The binder covers a stretch of beta strands and adjoining loops on a DUF551 domain-containing protein from Enterobacterales, a surface that mixes aromatic and aliphatic side chains with a polar turn and several prolines.

The target sequence is: MNWTSVKFKMPETTKMISWFIVNTAKGVGVTTYSPLDGFSTTVFIDNSEYHGVEVTHWIPIPPPPAE

The binder is an antibody Fv, which starts as: VH: EVQLVESGGGLVQPGGSLRLSCAASGFTFSSYKMNWVRQAPGKGLEWVGEIGTKLGEYTTHYAESVKGRFTISRDDSKNSLYLQMNSLKTEDTAVYYCARPPSPLEILLGLARYIDPWGQGTTVTVSS VL: DIVMTQTPLSLSVTPGQPASISCKSSQSLLIFKFLNRLNWVLQKPGQSPQRLIYEASKRASGVPDRFSGSGSGTDFTLKISRVEAEDVGVYYCMQERSLLTFGQGTKLEIK

The two are predicted to dock like this:
Amino acid sequence: MNWTSVKFKMPETTKMISWFIVNTAKGVGVTTYSPLDGFSTTVFIDNSEYHGVEVTHWIPIPPPPAE
Amino acid sequence: EVQLVESGGGLVQPGGSLRLSCAASGFTFSSYKMNWVRQAPGKGLEWVGEIGTKLGEYTTHYAESVKGRFTISRDDSKNSLYLQMNSLKTEDTAVYYCARPPSPLEILLGLARYIDPWGQGTTVTVSS
Amino acid sequence: DIVMTQTPLSLSVTPGQPASISCKSSQSLLIFKFLNRLNWVLQKPGQSPQRLIYEASKRASGVPDRFSGSGSGTDFTLKISRVEAEDVGVYYCMQERSLLTFGQGTKLEIK
Repeated sequence: MNWTSVKFKMPETTKMISWFIVNTAKGVGVTTYSPLDGFSTTVFIDNSEYHGVEVTHWIPIPPPPAE
Repeated sequence: EVQLVESGGGLVQPGGSLRLSCAASGFTFSSYKMNWVRQAPGKGLEWVGEIGTKLGEYTTHYAESVKGRFTISRDDSKNSLYLQMNSLKTEDTAVYYCARPPSPLEILLGLARYIDPWGQGTTVTVSS
Repeated sequence: DIVMTQTPLSLSVTPGQPASISCKSSQSLLIFKFLNRLNWVLQKPGQSPQRLIYEASKRASGVPDRFSGSGSGTDFTLKISRVEAEDVGVYYCMQERSLLTFGQGTKLEIK
């Protein structure tokens, strides 16, 4: 999987809210995206929550492995 | 696989000191907040404290029952968490567990199903 | 701190009958409006605690499907559809939204 810069494009989704793996100045984490509001500035980096954090790059979360 | 192994428990007199260790493996230890949890004999589970990551400036928080007497530290180069216990009281007698809950990413990837958030514990007995 | 309130504190159940345990948190345990940072933990006599349910409703590996969790936000329920002798022990709800805090425990006994 390759990083996509937010300067190149945003996620293309019809879901009101979706999870993404994100790169930030605080590190790599997860946050949500909506077409209406963009990426949340609340980001979880491992098990810690950070606020006011800008997303620079994103990767879609892959589906879980089959059970 | 995530593993946490506590050690350093033993018998100590009131007023004494003891240092517990937790060896971590199977995850990037330096990226996770870590916790200590305890259980006194015949009692429920009680959170003791947490320590943040380097990114969070290693900020610590403690339960009121241990504040000022216990100190949590970590050594990221050794994948190790520590609990320094001073001025021990009989009510500090408990099994002590280190704990690392799964991250939101681990939950979203379906990996959290296999992650036990704590080790097997180490026993501290404070008795005259 | 998020306070977890568990009811009942003791439960005596005839084998084969259902059991239900309630847990309420003083603050919402949701992150991003749909991940509930709530776990159910069982401690059998003489053993270390073991996780049964994570994210309010998902069973941990190896947990029988007679255990189910439900609820969201502040109100959560653990149900055992048919209690077996091996289910005896103390059940705790545990939140991991902010710090780690536990309910008081519910002791499950067989009549």

All structures and effects on binding described here are computed, not measured. Numbering is sequential along each chain; binder residues are marked heavy or light, and unmarked residues belong to the target.

The first variant is light F32L, in CDR-L1, where the phenylalanine lies across target W19, T31, T32, T42 and F44. Think of this mutation as a large upgrade to predicted binding. Leucine keeps all those neighbours except T31, while light I31 now reaches W19 and heavy K33 meets N47. A smaller side chain probably lets the surrounding loops settle closer. The mutation is carried forward.

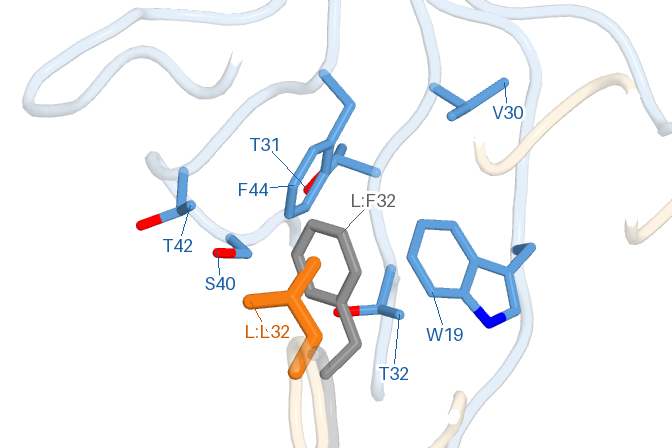
Light F32L, with the old side chain gray, the new one orange, and target residues including W19, T32, T42 and F44 blue. Only one of the repeated predictions is pictured each time, with dashes for its possible hydrogen bonds; some don't hold up in repeat predictions, and the text doesn't count them.

Next, heavy L109I in CDR-H3 is paired with light F34Y in CDR-L1. The leucine rests on target P62 and the phenylalanine on W19. This variant is predicted to bind more avidly than the running best. Each new residue keeps the same partner, so the contacts neither explain the gain nor assign it to one mutation. Both are kept.

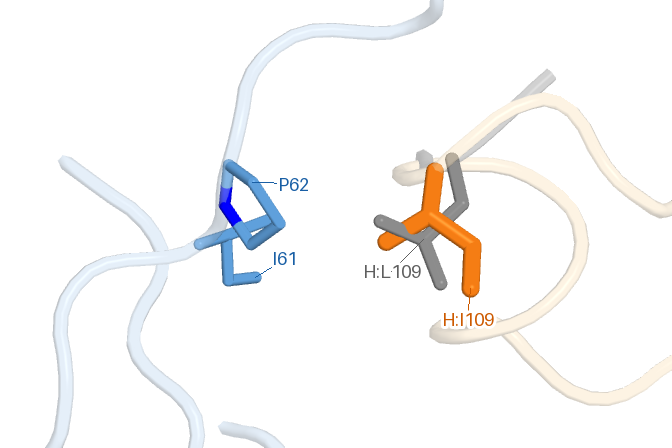
Heavy L109I beside target I61 and P62.

Heavy Y32G and heavy R100Y come together. The CDR-H1 tyrosine lies against target D46 and N47 in the polar turn, and the CDR-H3 arginine grazes N47. Modelled binding with this pair worsens sharply. Neither new residue holds a steady contact, and although a few contacts form elsewhere, hydrogen bonds vanish from heavy S31 to D46, heavy K33 to N47 and heavy T53 to Y50. Losing the ring may unseat the turn, but the arginine replacement could also be responsible. The pair is dropped.

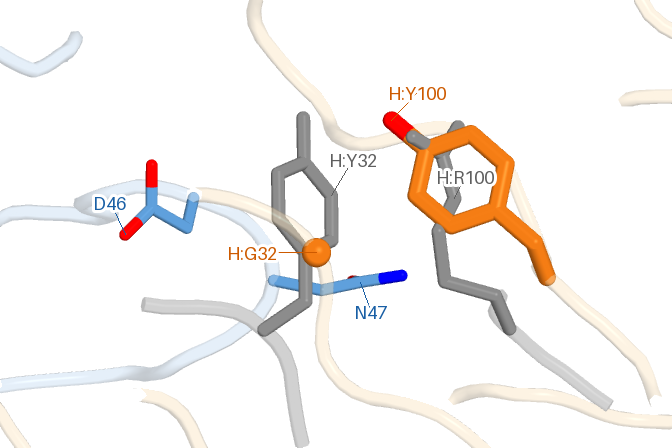
Heavy Y32G and heavy R100Y with target D46 and N47.

Heavy P102L replaces a CDR-H3 proline that only brushes target N47. What it does to predicted binding is leave it about as it is. Leucine makes the same glancing contact, and the hydrogen bond from heavy T53 to Y50 is lost at no evident cost. The side chain here seems to contribute little, and proline stays.

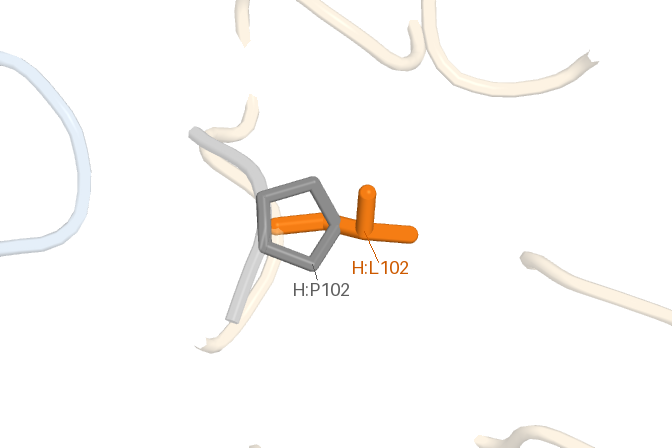
Heavy P102L, with no target residue near enough to be drawn.

Heavy L55Y alters a CDR-H2 leucine resting on target Y50, and heavy G110M alters a CDR-H3 glycine just within reach of P64. Think of the pair as a large downgrade to computed binding. Methionine settles against P64, but tyrosine only skims K26 and Y50, and both the heavy K33 packing against N47 and the heavy T53 bond to Y50 disappear. Added bulk at either site may shift the heavy chain out of position. Neither mutation is kept.

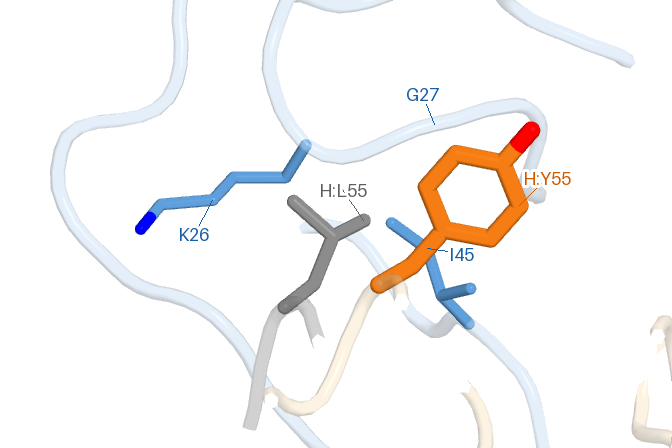
Heavy L55Y near target K26, G27 and I45, with the old binder laid onto the new pose.

The next variant combines heavy G56D with light Y34E. The CDR-H2 glycine scarcely reaches target Y50, while the tyrosine leans on W19. This variant is expected to bind more avidly than the running best. The aspartate hydrogen-bonds to Y50, the glutamate lies against both I17 and W19, and light L32 picks up T31. Glutamate may offer its methylenes to the hydrophobic surface while leaving its charge in solvent, though this variant cannot apportion the credit. Both mutations join the running best.

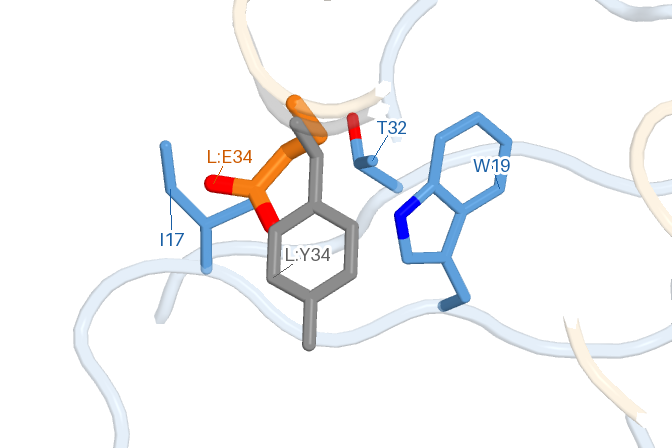
Light Y34E with target I17, W19 and T32.

Heavy D56G then removes the aspartate bonded to target Y50, while heavy P102F replaces the proline at the fringe of N47. Predicted binding with these mutations holds. Glycine and phenylalanine make only marginal contact with Y50 and N47, respectively. Unless the two effects cancel, that hydrogen bond is worth little, which hints that light E34 supplied the preceding gain. The running best is unchanged.

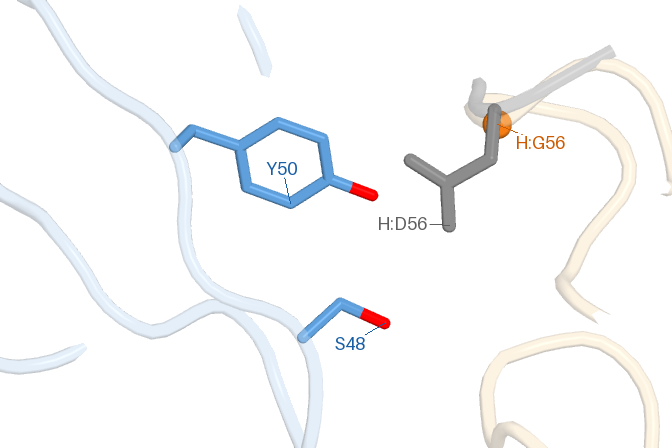
Heavy D56G beside target S48 and Y50.

Heavy K33L changes a CDR-H1 lysine that lies against target N47 and hydrogen-bonds to it through its own backbone. The mutation leaves computed binding much as it is. Leucine preserves the backbone bond but loses the packing, so neither that packing nor the positive charge appears essential. Lysine is retained.

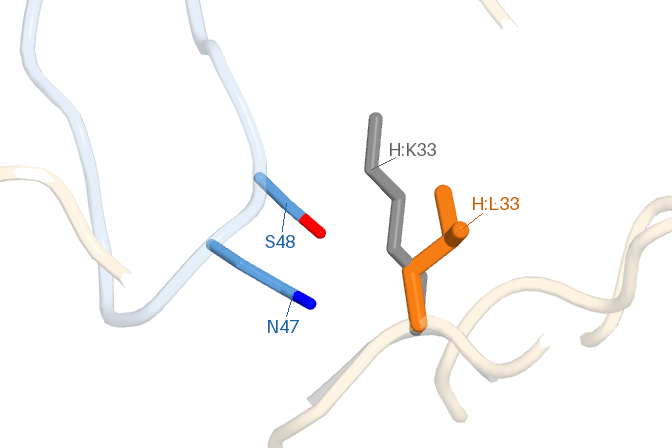
Heavy K33L with target N47 and S48.

Heavy K33H replaces the same lysine, this time alongside heavy P104Q, whose CDR-H3 proline sits on target W19 and F44. Think of this combination as a downgrade to predicted binding. Yet histidine adds hydrogen bonds to N47, and glutamine keeps both aromatic partners, reaches V30 and forms a main-chain bond with D46. Heavy L108 also gains V30, while light L32 loses T31. These contacts do not explain the decline; burying polar groups or giving up proline's rigidity may cost more than the bonds return. Both mutations are discarded.

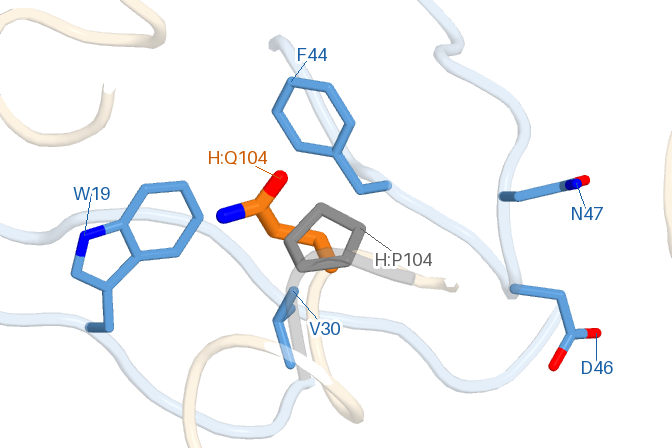
Heavy P104Q among target W19, V30, F44, D46 and N47.

Heavy I109T is paired with light I31L. The heavy isoleucine now only skirts target I61, P62, P64 and P65, whereas the light one presses on W19 and F44. This variant is expected to bind about as well as the running best. Threonine stays just as peripheral, the new leucine keeps F44 but loses W19, and light L32 slips off T31. Both sites seem to tolerate modest changes, but neither mutation is adopted.

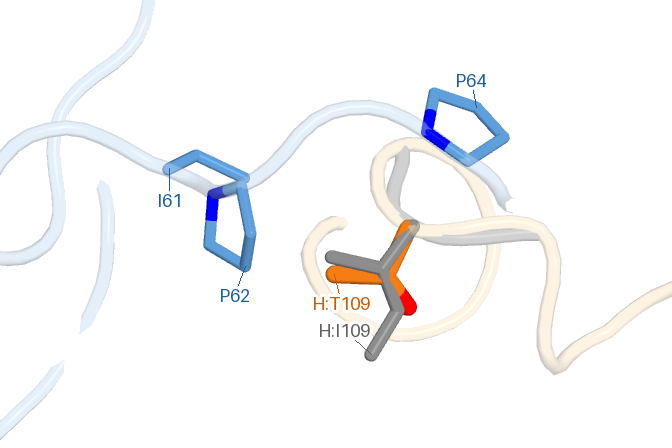
Heavy I109T near target I61, P62 and P64.

Heavy P102F returns, now with light E34F, replacing the proline that brushes target N47 and the glutamate that covers I17 and W19. Modelled binding with this pair worsens. Heavy F102 still hardly meets N47, light F34 keeps only W19, and light L32 loses T31. Since heavy P102F was tolerated in another pairing, losing the glutamate is the likelier cause. The running best stands.

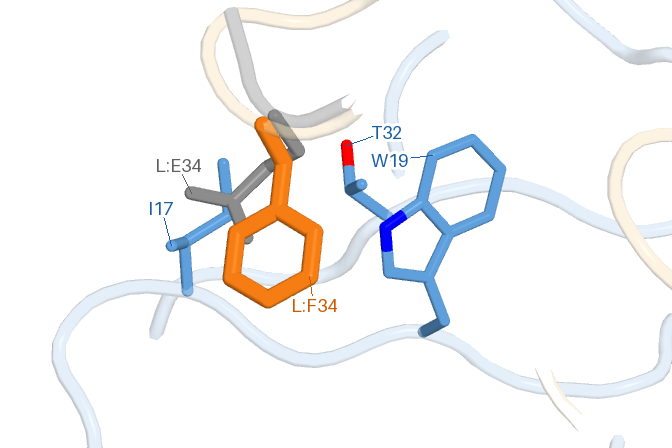
Light E34F with target I17, W19 and T32.

Heavy K33T, on its own, replaces the lysine that holds target N47. What it does to predicted binding is weaken it. Threonine loses both the packing and the backbone bond and merely grazes S48, although heavy L108 gains V30. A short, beta-branched side chain may disturb how the main chain meets the turn. It is not kept.

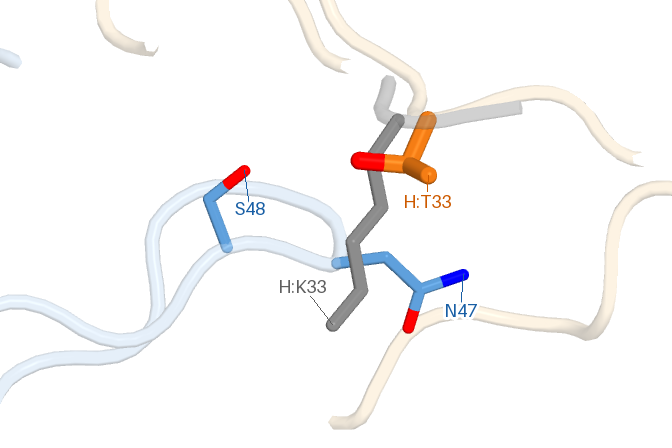
Heavy K33T beside target N47 and S48.

Heavy S103K and heavy L108S both fall in CDR-H3, where the serine sits against target D46 and the leucine spans W19 and I61. Think of them as a large downgrade to expected binding. The complex can no longer be modelled with confidence, so there are no reliable new contacts to read. Lysine may be too large for its site despite the nearby acid, or serine may remove a hydrophobic anchor. Neither goes forward.

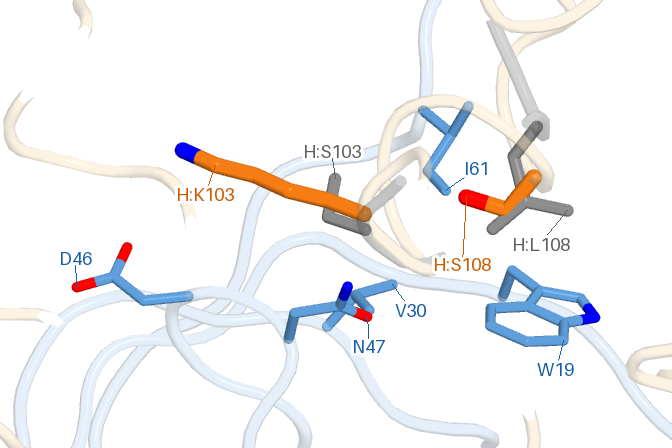
Heavy L108S and heavy S103K with target W19, V30, D46, N47 and I61.

Heavy K33A trims the side chain lying against target N47 to a methyl group. This variant is predicted to bind less avidly than the running best. Alanine keeps the backbone bond and loses the packing, just as the tolerated leucine did, so the contacts do not distinguish them. Perhaps a longer side chain supports the surrounding loops. Lysine again stays.

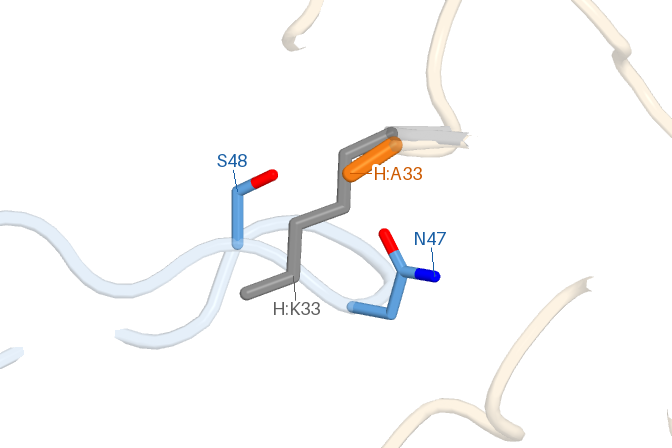
Heavy K33A near target N47 and S48.

Light I31L and light L32N change neighbours that both touch target W19 and F44, with the leucine also covering T31, T32 and T42. Computed binding with this pair holds. Both new residues contact W19 and F44; asparagine also hydrogen-bonds to T31, T32 and the backbone of T42, and light E34 gains a hydrogen bond to W19. The new bonds may only repay the cost of desolvating the amide. The pair is not adopted.

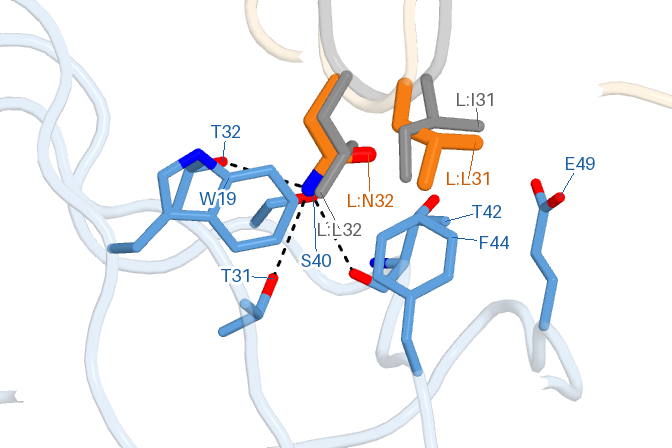
Light L32N and light I31L among target residues including W19, T31, T32, T42 and F44.

The best design overall carries heavy G56D, heavy L109I, light F32L and light F34E. It is predicted to bind far better than the start, and its interface is modelled with confidence.

Its sequence is: VH: EVQLVESGGGLVQPGGSLRLSCAASGFTFSSYKMNWVRQAPGKGLEWVGEIGTKLDEYTTHYAESVKGRFTISRDDSKNSLYLQMNSLKTEDTAVYYCARPPSPLEILIGLARYIDPWGQGTTVTVSS VL: DIVMTQTPLSLSVTPGQPASISCKSSQSLLILKELNRLNWVLQKPGQSPQRLIYEASKRASGVPDRFSGSGSGTDFTLKISRVEAEDVGVYYCMQERSLLTFGQGTKLEIK

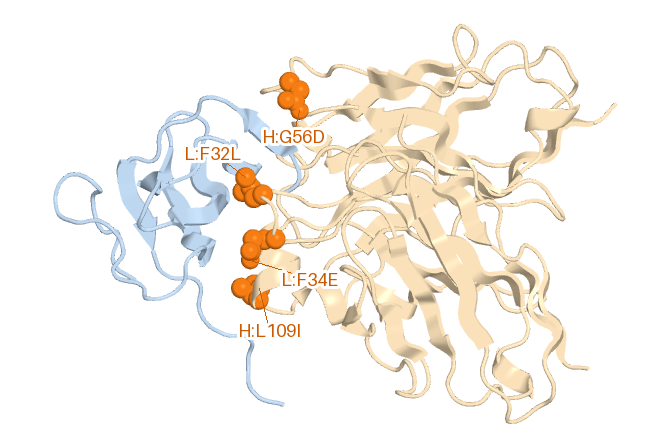
The whole final complex, with the target pale blue, the binder pale orange and the side chains that differ from the start as orange spheres.

The predictions favor compact, mostly aliphatic cover over target W19 and F44. Light I31, L32 and L35 and heavy P104 and L108 provide it, and heavy L105 extends it across I21, V30 and I61. Light position 32 does much better with leucine than phenylalanine and accepts asparagine alongside light I31L. At light position 34, the paired mutations point to glutamate over an aromatic ring.

Around target D46 and N47, the favored arrangement keeps heavy S31, Y32 and S103, backbone hydrogen bonds from heavy K33 and P101, and a side chain such as lysine or leucine at heavy position 33. Heavy L55 and D56 meet Y50, and light R97 forms a salt bridge with E49, though no variant tests that bridge. Heavy positions 56, 102 and 109 appear to allow some latitude.

The predictions argue against alanine or threonine at heavy position 33, and most strongly against the pairs that strip away heavy Y32 or L108 or enlarge heavy L55, where the blame cannot be divided. On this surface, extra hydrogen bonds do not reliably improve predicted binding, and side chains of fitting size and shape seem to matter more.